# Antibody Fv designs against the plasmid stabilization system protein

Target, plasmid stabilization system protein: MAEIVWTEEAERWLRDIHDYIASDNSVAAAKVITGIFEKSQELRRFPKIGHKYRDEPEGEIRILLYGHYRIAYLLRPSQAIDVLGVFHGALDIARYFP

Starting Fv, numbered sequentially along each chain: VH: EVQLVQSGPELKKPGASVKVSCKASGYKSTRYYINWVRQAPGQGLEWMGWISNHRSGITYADDFKGRFVFSLDTSVSTAYLQISSLKAEDTAVYYCERIYYFDNWGQGTLVTVSS VL: DIQVTQSPSSLSASVGDRVTITCITSTDVYDALNWYQQKPGKVPKLLISGADYLEPGVPSRFSGSGSGTDFTLTISSLQPEDVATYYCLQDQEFPFTFGQGTKVEIK

All structures and binding changes described here are computed predictions, not laboratory measurements.

## 1. Heavy R98->N and light N34->L

Heavy R98, in CDR-H3, hydrogen-bonds to target Y20 and forms a salt bridge with target D24, while light N34, in CDR-L1, only grazes target H68. With R98->N and N34->L together, predicted binding is essentially unchanged, and the starting design remains the current lead.

Heavy N98 keeps the hydrogen bond but has no charge to pair with D24, and light L34 stays marginal. Nearby contacts shift, with heavy V2 settling against target D24 and heavy R31 leaving target Y20. The salt bridge seems dispensable here, although compensation by the other changes is possible.

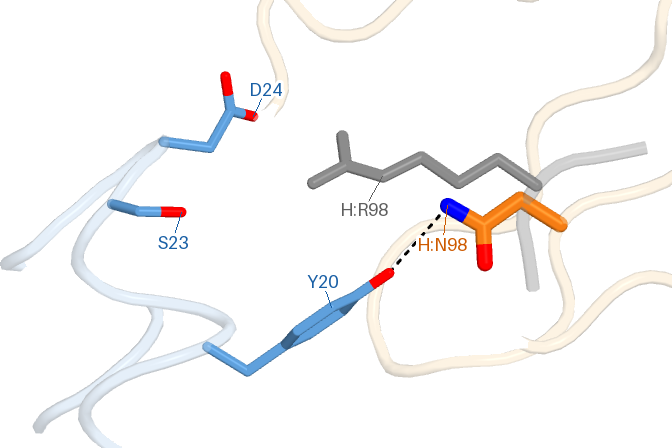
Heavy R98->N near target Y20, S23 and D24, with the old side chain in gray, the new one in orange and target residues in blue. These views use one predicted model apiece and draw its polar contacts as dashes; only those that persist from model to model count as bonds in the text.

## 2. Light Y30->L and light S49->A

Light Y30, in CDR-L1, rests against target H51, and the framework residue light S49 lies against target H68. Making both Y30->L and S49->A leaves predicted binding far weaker.

The model cannot place this design reliably, so there are no new contacts to interpret. Each substitution removes a hydroxyl beside a histidine, and the first also removes an aromatic ring. Either or both could be responsible.

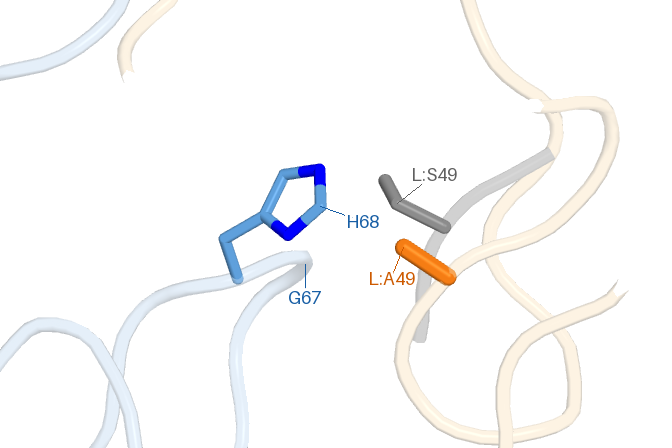
Light S49->A beside target G67 and H68.

## 3. Heavy R55->K

In CDR-H2, heavy R55 forms salt bridges with target E9 and D16 and lies against target W13 and Y96. After R55->K, computed binding is about the same.

Lysine keeps the aromatic contacts but loses the salt bridges. A long, positively charged side chain lying along the rings may be all this site needs, since exposed ion pairs often gain little over contact with water.

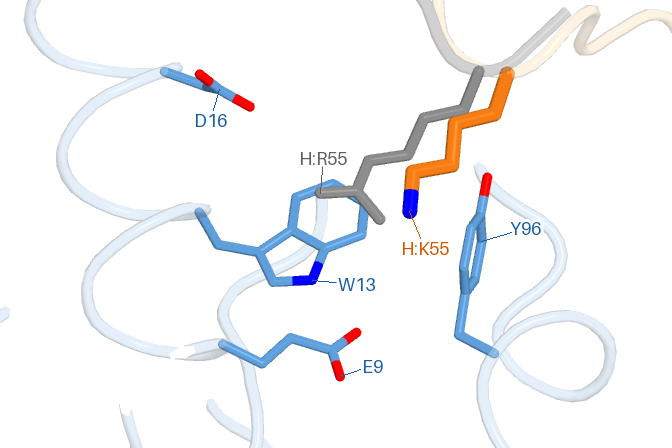
Heavy R55->K among target E9, W13, D16 and Y96.

## 4. Light F94->L

Light F94, in CDR-L3, covers L91 and D92 in a target loop. The substitution F94->L has no clear effect on predicted binding.

Leucine still meets target L91 but no longer reaches D92. Retaining the nonpolar contact appears sufficient, with no need for a ring.

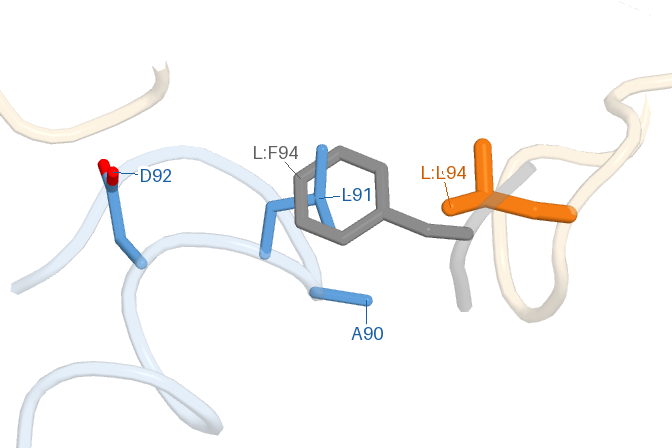
Light F94->L next to target A90, L91 and D92.

## 5. Heavy Y27->F

Heavy Y27, in CDR-H1, makes only glancing contact with target Y20. Removing its hydroxyl through Y27->F leaves the modelled interface about as good as before.

The phenylalanine brushes target D24 instead, and heavy R55 picks up a backbone hydrogen bond with target Y96. A conservative change at such a peripheral position probably has little to alter.

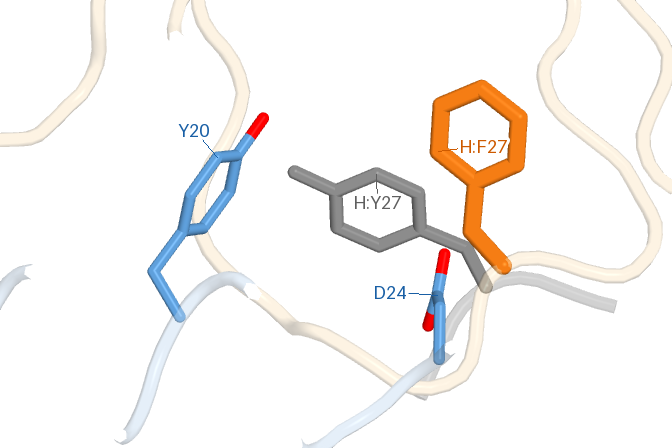
Heavy Y27->F near target Y20 and D24.

## 6. Heavy Y33->I

Heavy Y33 is another CDR-H1 residue, and it sits firmly against Y20 on a target helix. With Y33->I, predicted binding holds steady.

Isoleucine contacts target L91 in place of Y20. One hydrophobic contact seems to stand in for another, suggesting that the position accepts either an aromatic or an aliphatic side chain.

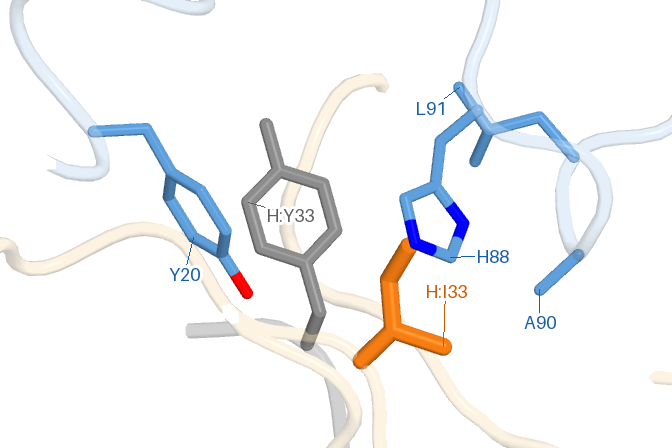
Heavy Y33->I with target Y20, H88, A90 and L91.

## 7. Heavy H54->Y and light D91->H

Heavy H54, in CDR-H2, touches and hydrogen-bonds to target D16. Light D91, in CDR-L3, holds target R70 through a salt bridge and a backbone hydrogen bond. When H54->Y and D91->H are combined, computed binding goes down sharply.

No dependable binding pose emerges. Histidine cannot supply the negative charge that complements target R70, and tyrosine may be too bulky beside target D16, but this design cannot separate those explanations.

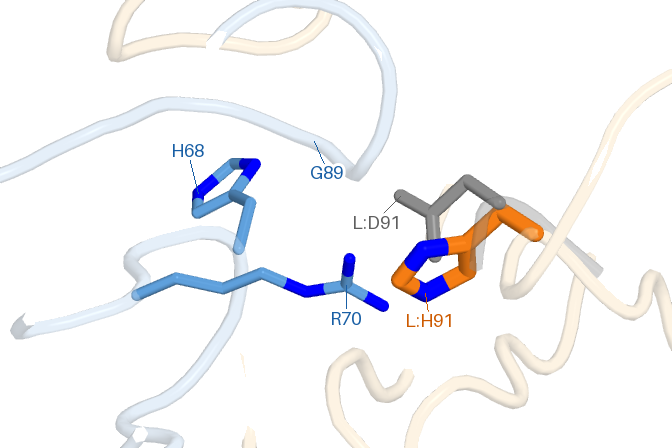
Light D91->H near target H68, R70 and G89.

## 8. Light Y30->K

This design changes only light Y30, the CDR-L1 ring that lies on target H51. Predicted binding is reduced by Y30->K.

Again the pose is too uncertain to show new contacts. Lysine offers no flat face to the histidine and may bring a positive charge near target K52. Together with design 2, this suggests that the tyrosine ring is worth keeping.

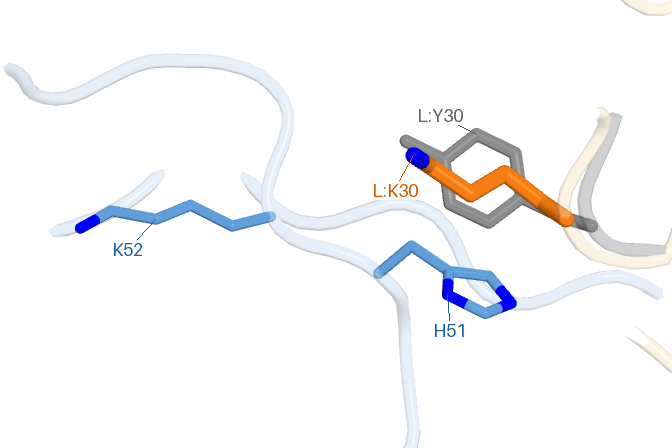
Light Y30->K beside target H51 and K52.

## 9. Heavy S29->P

Heavy S29 lies in CDR-H1 against target Y20. Computed binding hardly moves with S29->P.

Proline makes no consistent contact with the target. Heavy K28 also loses target S23, and heavy W50 no longer presses against target A90. That these losses are tolerated suggests this edge of CDR-H1 contributes little.

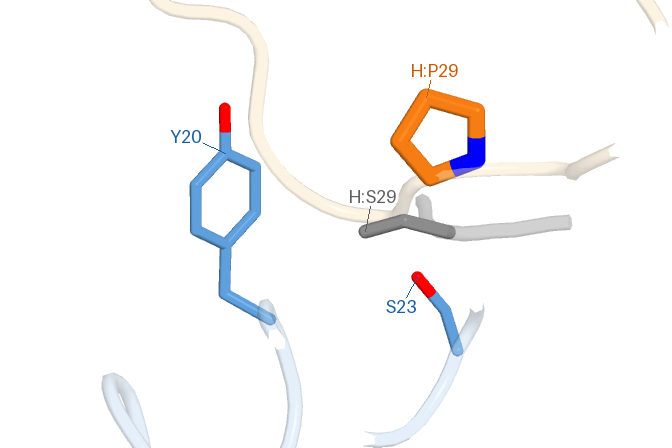
Heavy S29->P near target Y20 and S23.

## 10. Light Y53->M

Light Y53, in CDR-L2, lies across target Y66 and G67, where a strand runs into a loop. With Y53->M, predicted binding is improved, and this design becomes the current lead.

Methionine contacts target Y66, while the G67 contact and the packing of heavy W50 on target A90 drop away. The contacts alone do not explain the gain. Possibly a flexible, nonpolar side chain fits against Y66 more comfortably than a rigid ring.

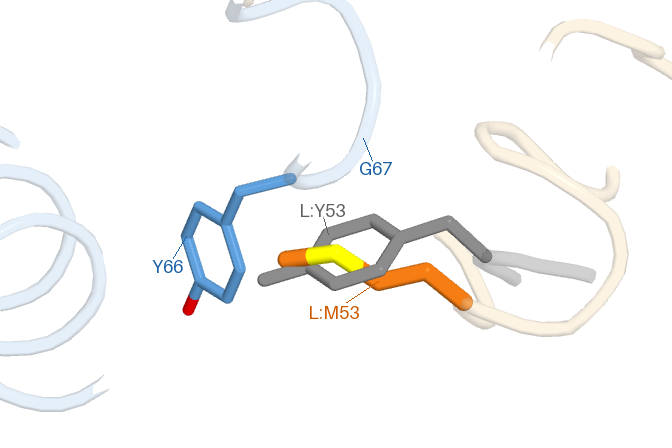
Light Y53->M against target Y66 and G67.

## 11. Heavy S29->G

In the current lead, heavy S29 still touches target Y20. Removing its side chain with S29->G leaves predicted binding unchanged.

Glycine merely skims target S23. Since both rigid proline and flexible glycine are tolerated, neither the serine contact nor the precise backbone flexibility here seems important.

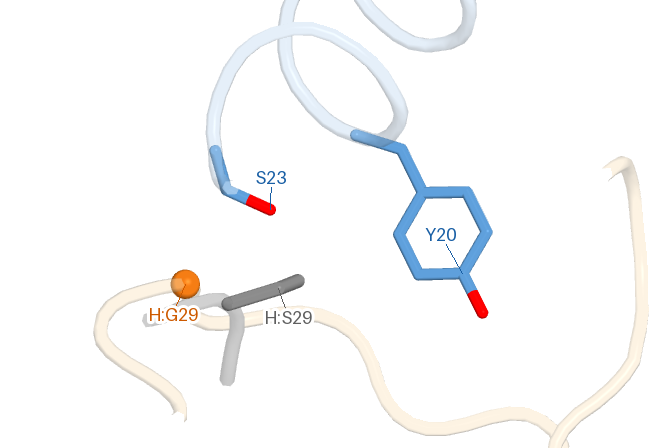
Heavy S29->G near target Y20 and S23.

## 12. Light D31->G and light E55->D

Light D31, in CDR-L1, now only brushes target L65, and light E55, in CDR-L2, has no consistent target contact. The design combining D31->G and E55->D has stronger predicted binding. It becomes the current lead, carrying both substitutions along with light M53.

Neither new residue gains a contact. The differences lie elsewhere: heavy W50 regains its packing and hydrogen bond to the backbone of target A90, heavy R55 makes a backbone hydrogen bond with target Y96, and heavy Y100 leaves target G89. Removing a carboxylate beside hydrophobic L65 may let the Fv seat better, but neither substitution can be credited alone.

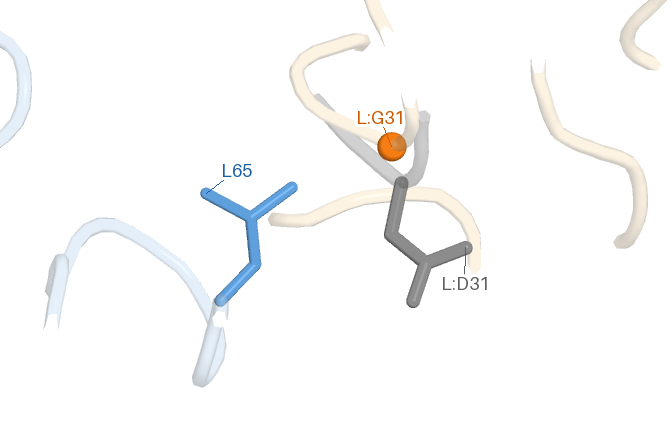
Light D31->G beside target L65.

## 13. Light D91->L

Light D91 retains its salt bridge and backbone hydrogen bond with target R70. Replacing it alone, by D91->L, makes the modelled interface deteriorate severely.

Leucine preserves the backbone hydrogen bond but not the salt bridge. Heavy W50 also shifts from target A90 to H88, and heavy R55 loses its backbone bond with target Y96. The carboxylate probably both balances the charge of R70 and helps position the Fv. Its loss could be enough to account for design 7.

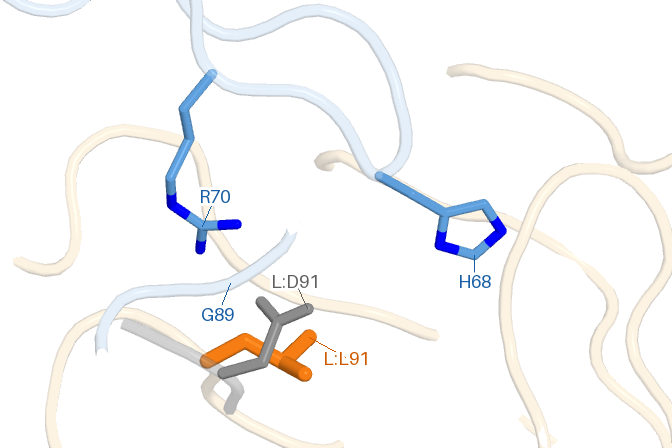
Light D91->L near target H68, R70 and G89.

## 14. Heavy I58->L and light M53->Y

Heavy I58, in CDR-H2, is barely within reach of target R95, while light M53 now contacts both target Y66 and G67. Pairing I58->L with the reversion M53->Y is expected to hurt binding.

Heavy L58 has no persistent contact, light Y53 touches the same residues as methionine, and heavy Y100 loses target L91. The result agrees with the preference for methionine in design 10, though the heavy substitution may share the blame.

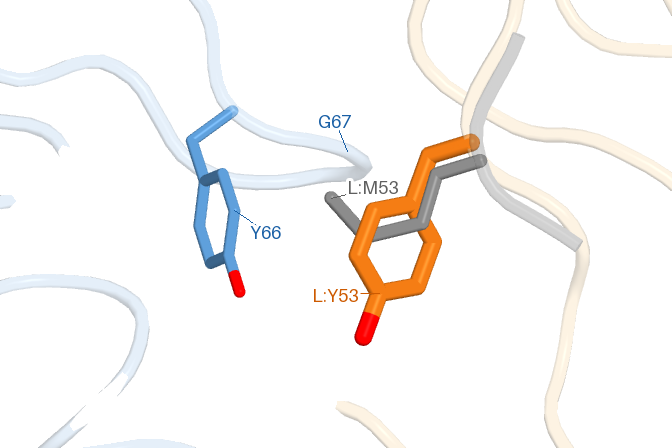
Light M53->Y against target Y66 and G67.

## 15. Heavy R31->H and light D91->Q

Heavy R31, in CDR-H1, lies against target Y20, and light D91 is paired with target R70. With R31->H and D91->Q, predicted binding is greatly reduced.

Heavy H31 maintains the Y20 contact, but light Q91 only grazes target R70, G89 and A90. Heavy W50 and light F94 both lose their packing on A90, and heavy S56 loses a backbone hydrogen bond with target R95. Given design 13, the missing acid is the likelier cause, and a neutral polar group appears unable to replace it.

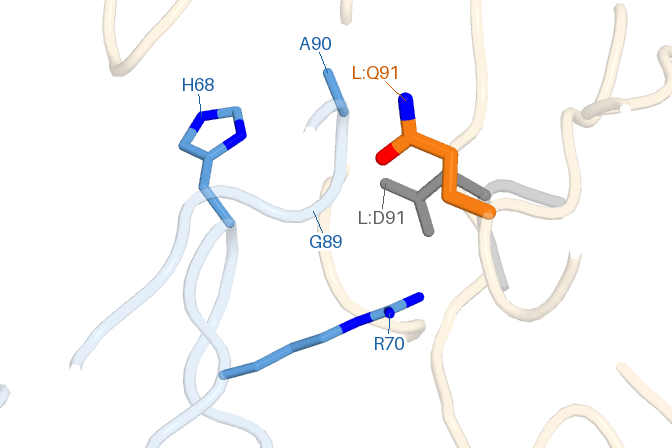
Light D91->Q with target H68, R70, G89 and A90.

## 16. Light G31->R

Light G31 sits at the fringe of the interface, just touching target L65. Computed binding goes down with G31->R.

Arginine makes the same faint contact, so the contacts offer no explanation. Glycine may give CDR-L1 useful backbone freedom, or the surface near L65 may disfavor a charged neighbor of either sign.

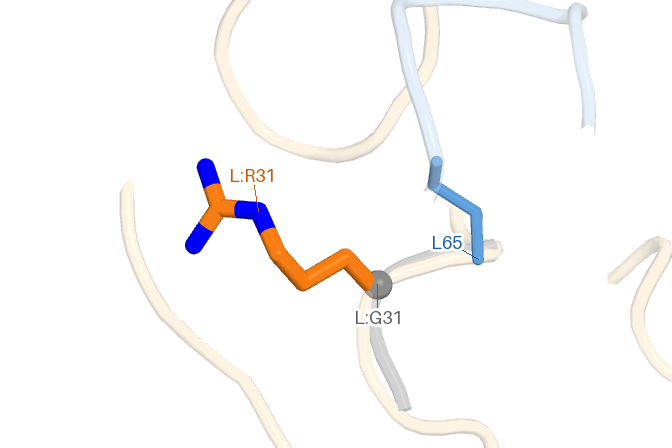
Light G31->R beside target L65.

## 17. Heavy Y100->F and light F94->Y

Heavy Y100, in CDR-H3, nestles among target I17, Y20, H88 and L91 and makes a backbone hydrogen bond with H88. Light F94 covers target A90, L91 and D92. Making Y100->F and F94->Y together leaves predicted binding much as it was.

Heavy F100 loses the I17 contact and the hydrogen bond. Light Y94 gives up L91 but hydrogen-bonds to the target backbone at A90 and D92. The gains and losses may cancel, or the rings may simply matter more than their hydroxyls.

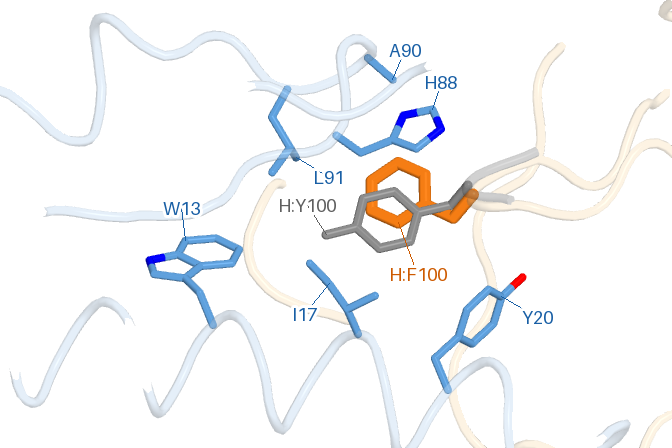
Heavy Y100->F among target W13, I17, Y20, H88, A90 and L91.

## 18. Heavy Y33->R

Heavy Y33 still rests on target Y20 in the current lead. Predicted binding is weaker after Y33->R.

Arginine does gain a salt bridge with target D92 and a hydrogen bond to the backbone of target H88. However, it leaves Y20, heavy W50 loses its hold on target A90, and heavy R55 loses its backbone bond with target Y96. Since isoleucine is tolerated in design 6, the likely problem is a charge in a site suited to nonpolar packing.

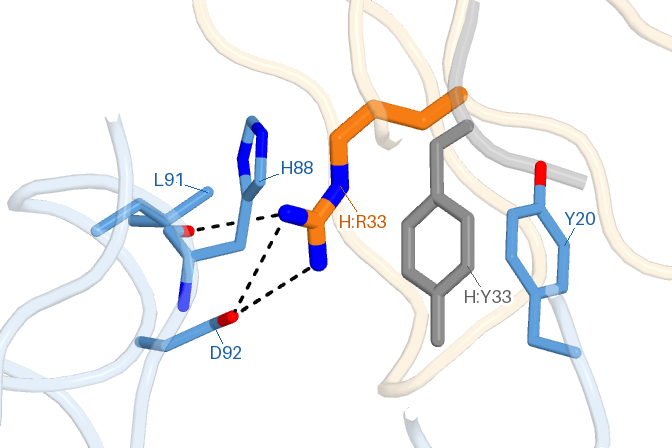
Heavy Y33->R with target Y20, H88, L91 and D92.

## The final design and what the target favors

The best overall is design 12, which carries light D31->G, Y53->M and E55->D. Its predicted binding is much stronger than that of the starting Fv, and its interface is modelled with confidence.

Final sequence: VH: EVQLVQSGPELKKPGASVKVSCKASGYKSTRYYINWVRQAPGQGLEWMGWISNHRSGITYADDFKGRFVFSLDTSVSTAYLQISSLKAEDTAVYYCERIYYFDNWGQGTLVTVSS VL: DIQVTQSPSSLSASVGDRVTITCITSTDVYGALNWYQQKPGKVPKLLISGADMLDPGVPSRFSGSGSGTDFTLTISSLQPEDVATYYCLQDQEFPFTFGQGTKVEIK

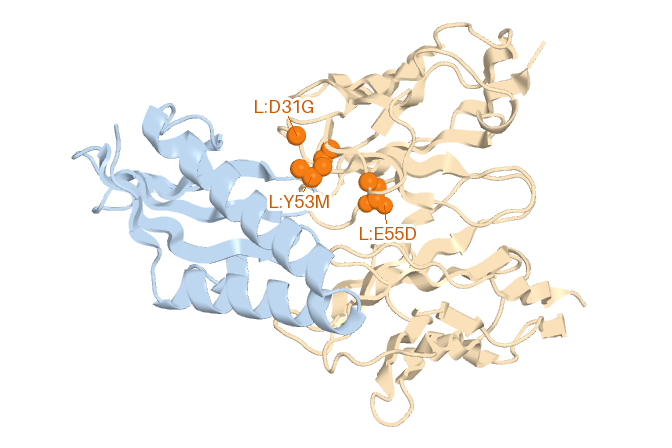
The final complex, with the target in pale blue, the binder in pale orange and the side chains that differ from the start as orange spheres.

The predictions most clearly favor an acidic residue at light 91, facing target R70. Every design that replaces this aspartate loses heavily, whereas the salt bridges from heavy R55 and R98 appear negotiable. The light chain also does best with tyrosine at 30 against target H51, methionine at 53 against target Y66 and G67, and glycine at 31, whose benefit is seen only alongside light D55.

CDR-H3 covers the helical face of the target. Heavy I99 makes a backbone hydrogen bond with target Y20, and the rings of heavy Y100, Y101 and F102 cover target I17, Y20, I21, A28 and V32 between them. Heavy W50 and light F94 and F96 enclose the target loop around A90. Of these binder residues, only Y100 and F94 are varied, so the case for the others rests on their modelled contacts. Heavy 33 and light 94 accept aromatic or aliphatic side chains, and heavy 29 is permissive.

The predictions argue against neutralizing light 91 and against placing a long basic side chain at light 30, light 31 or heavy 33, even where it makes a new salt bridge.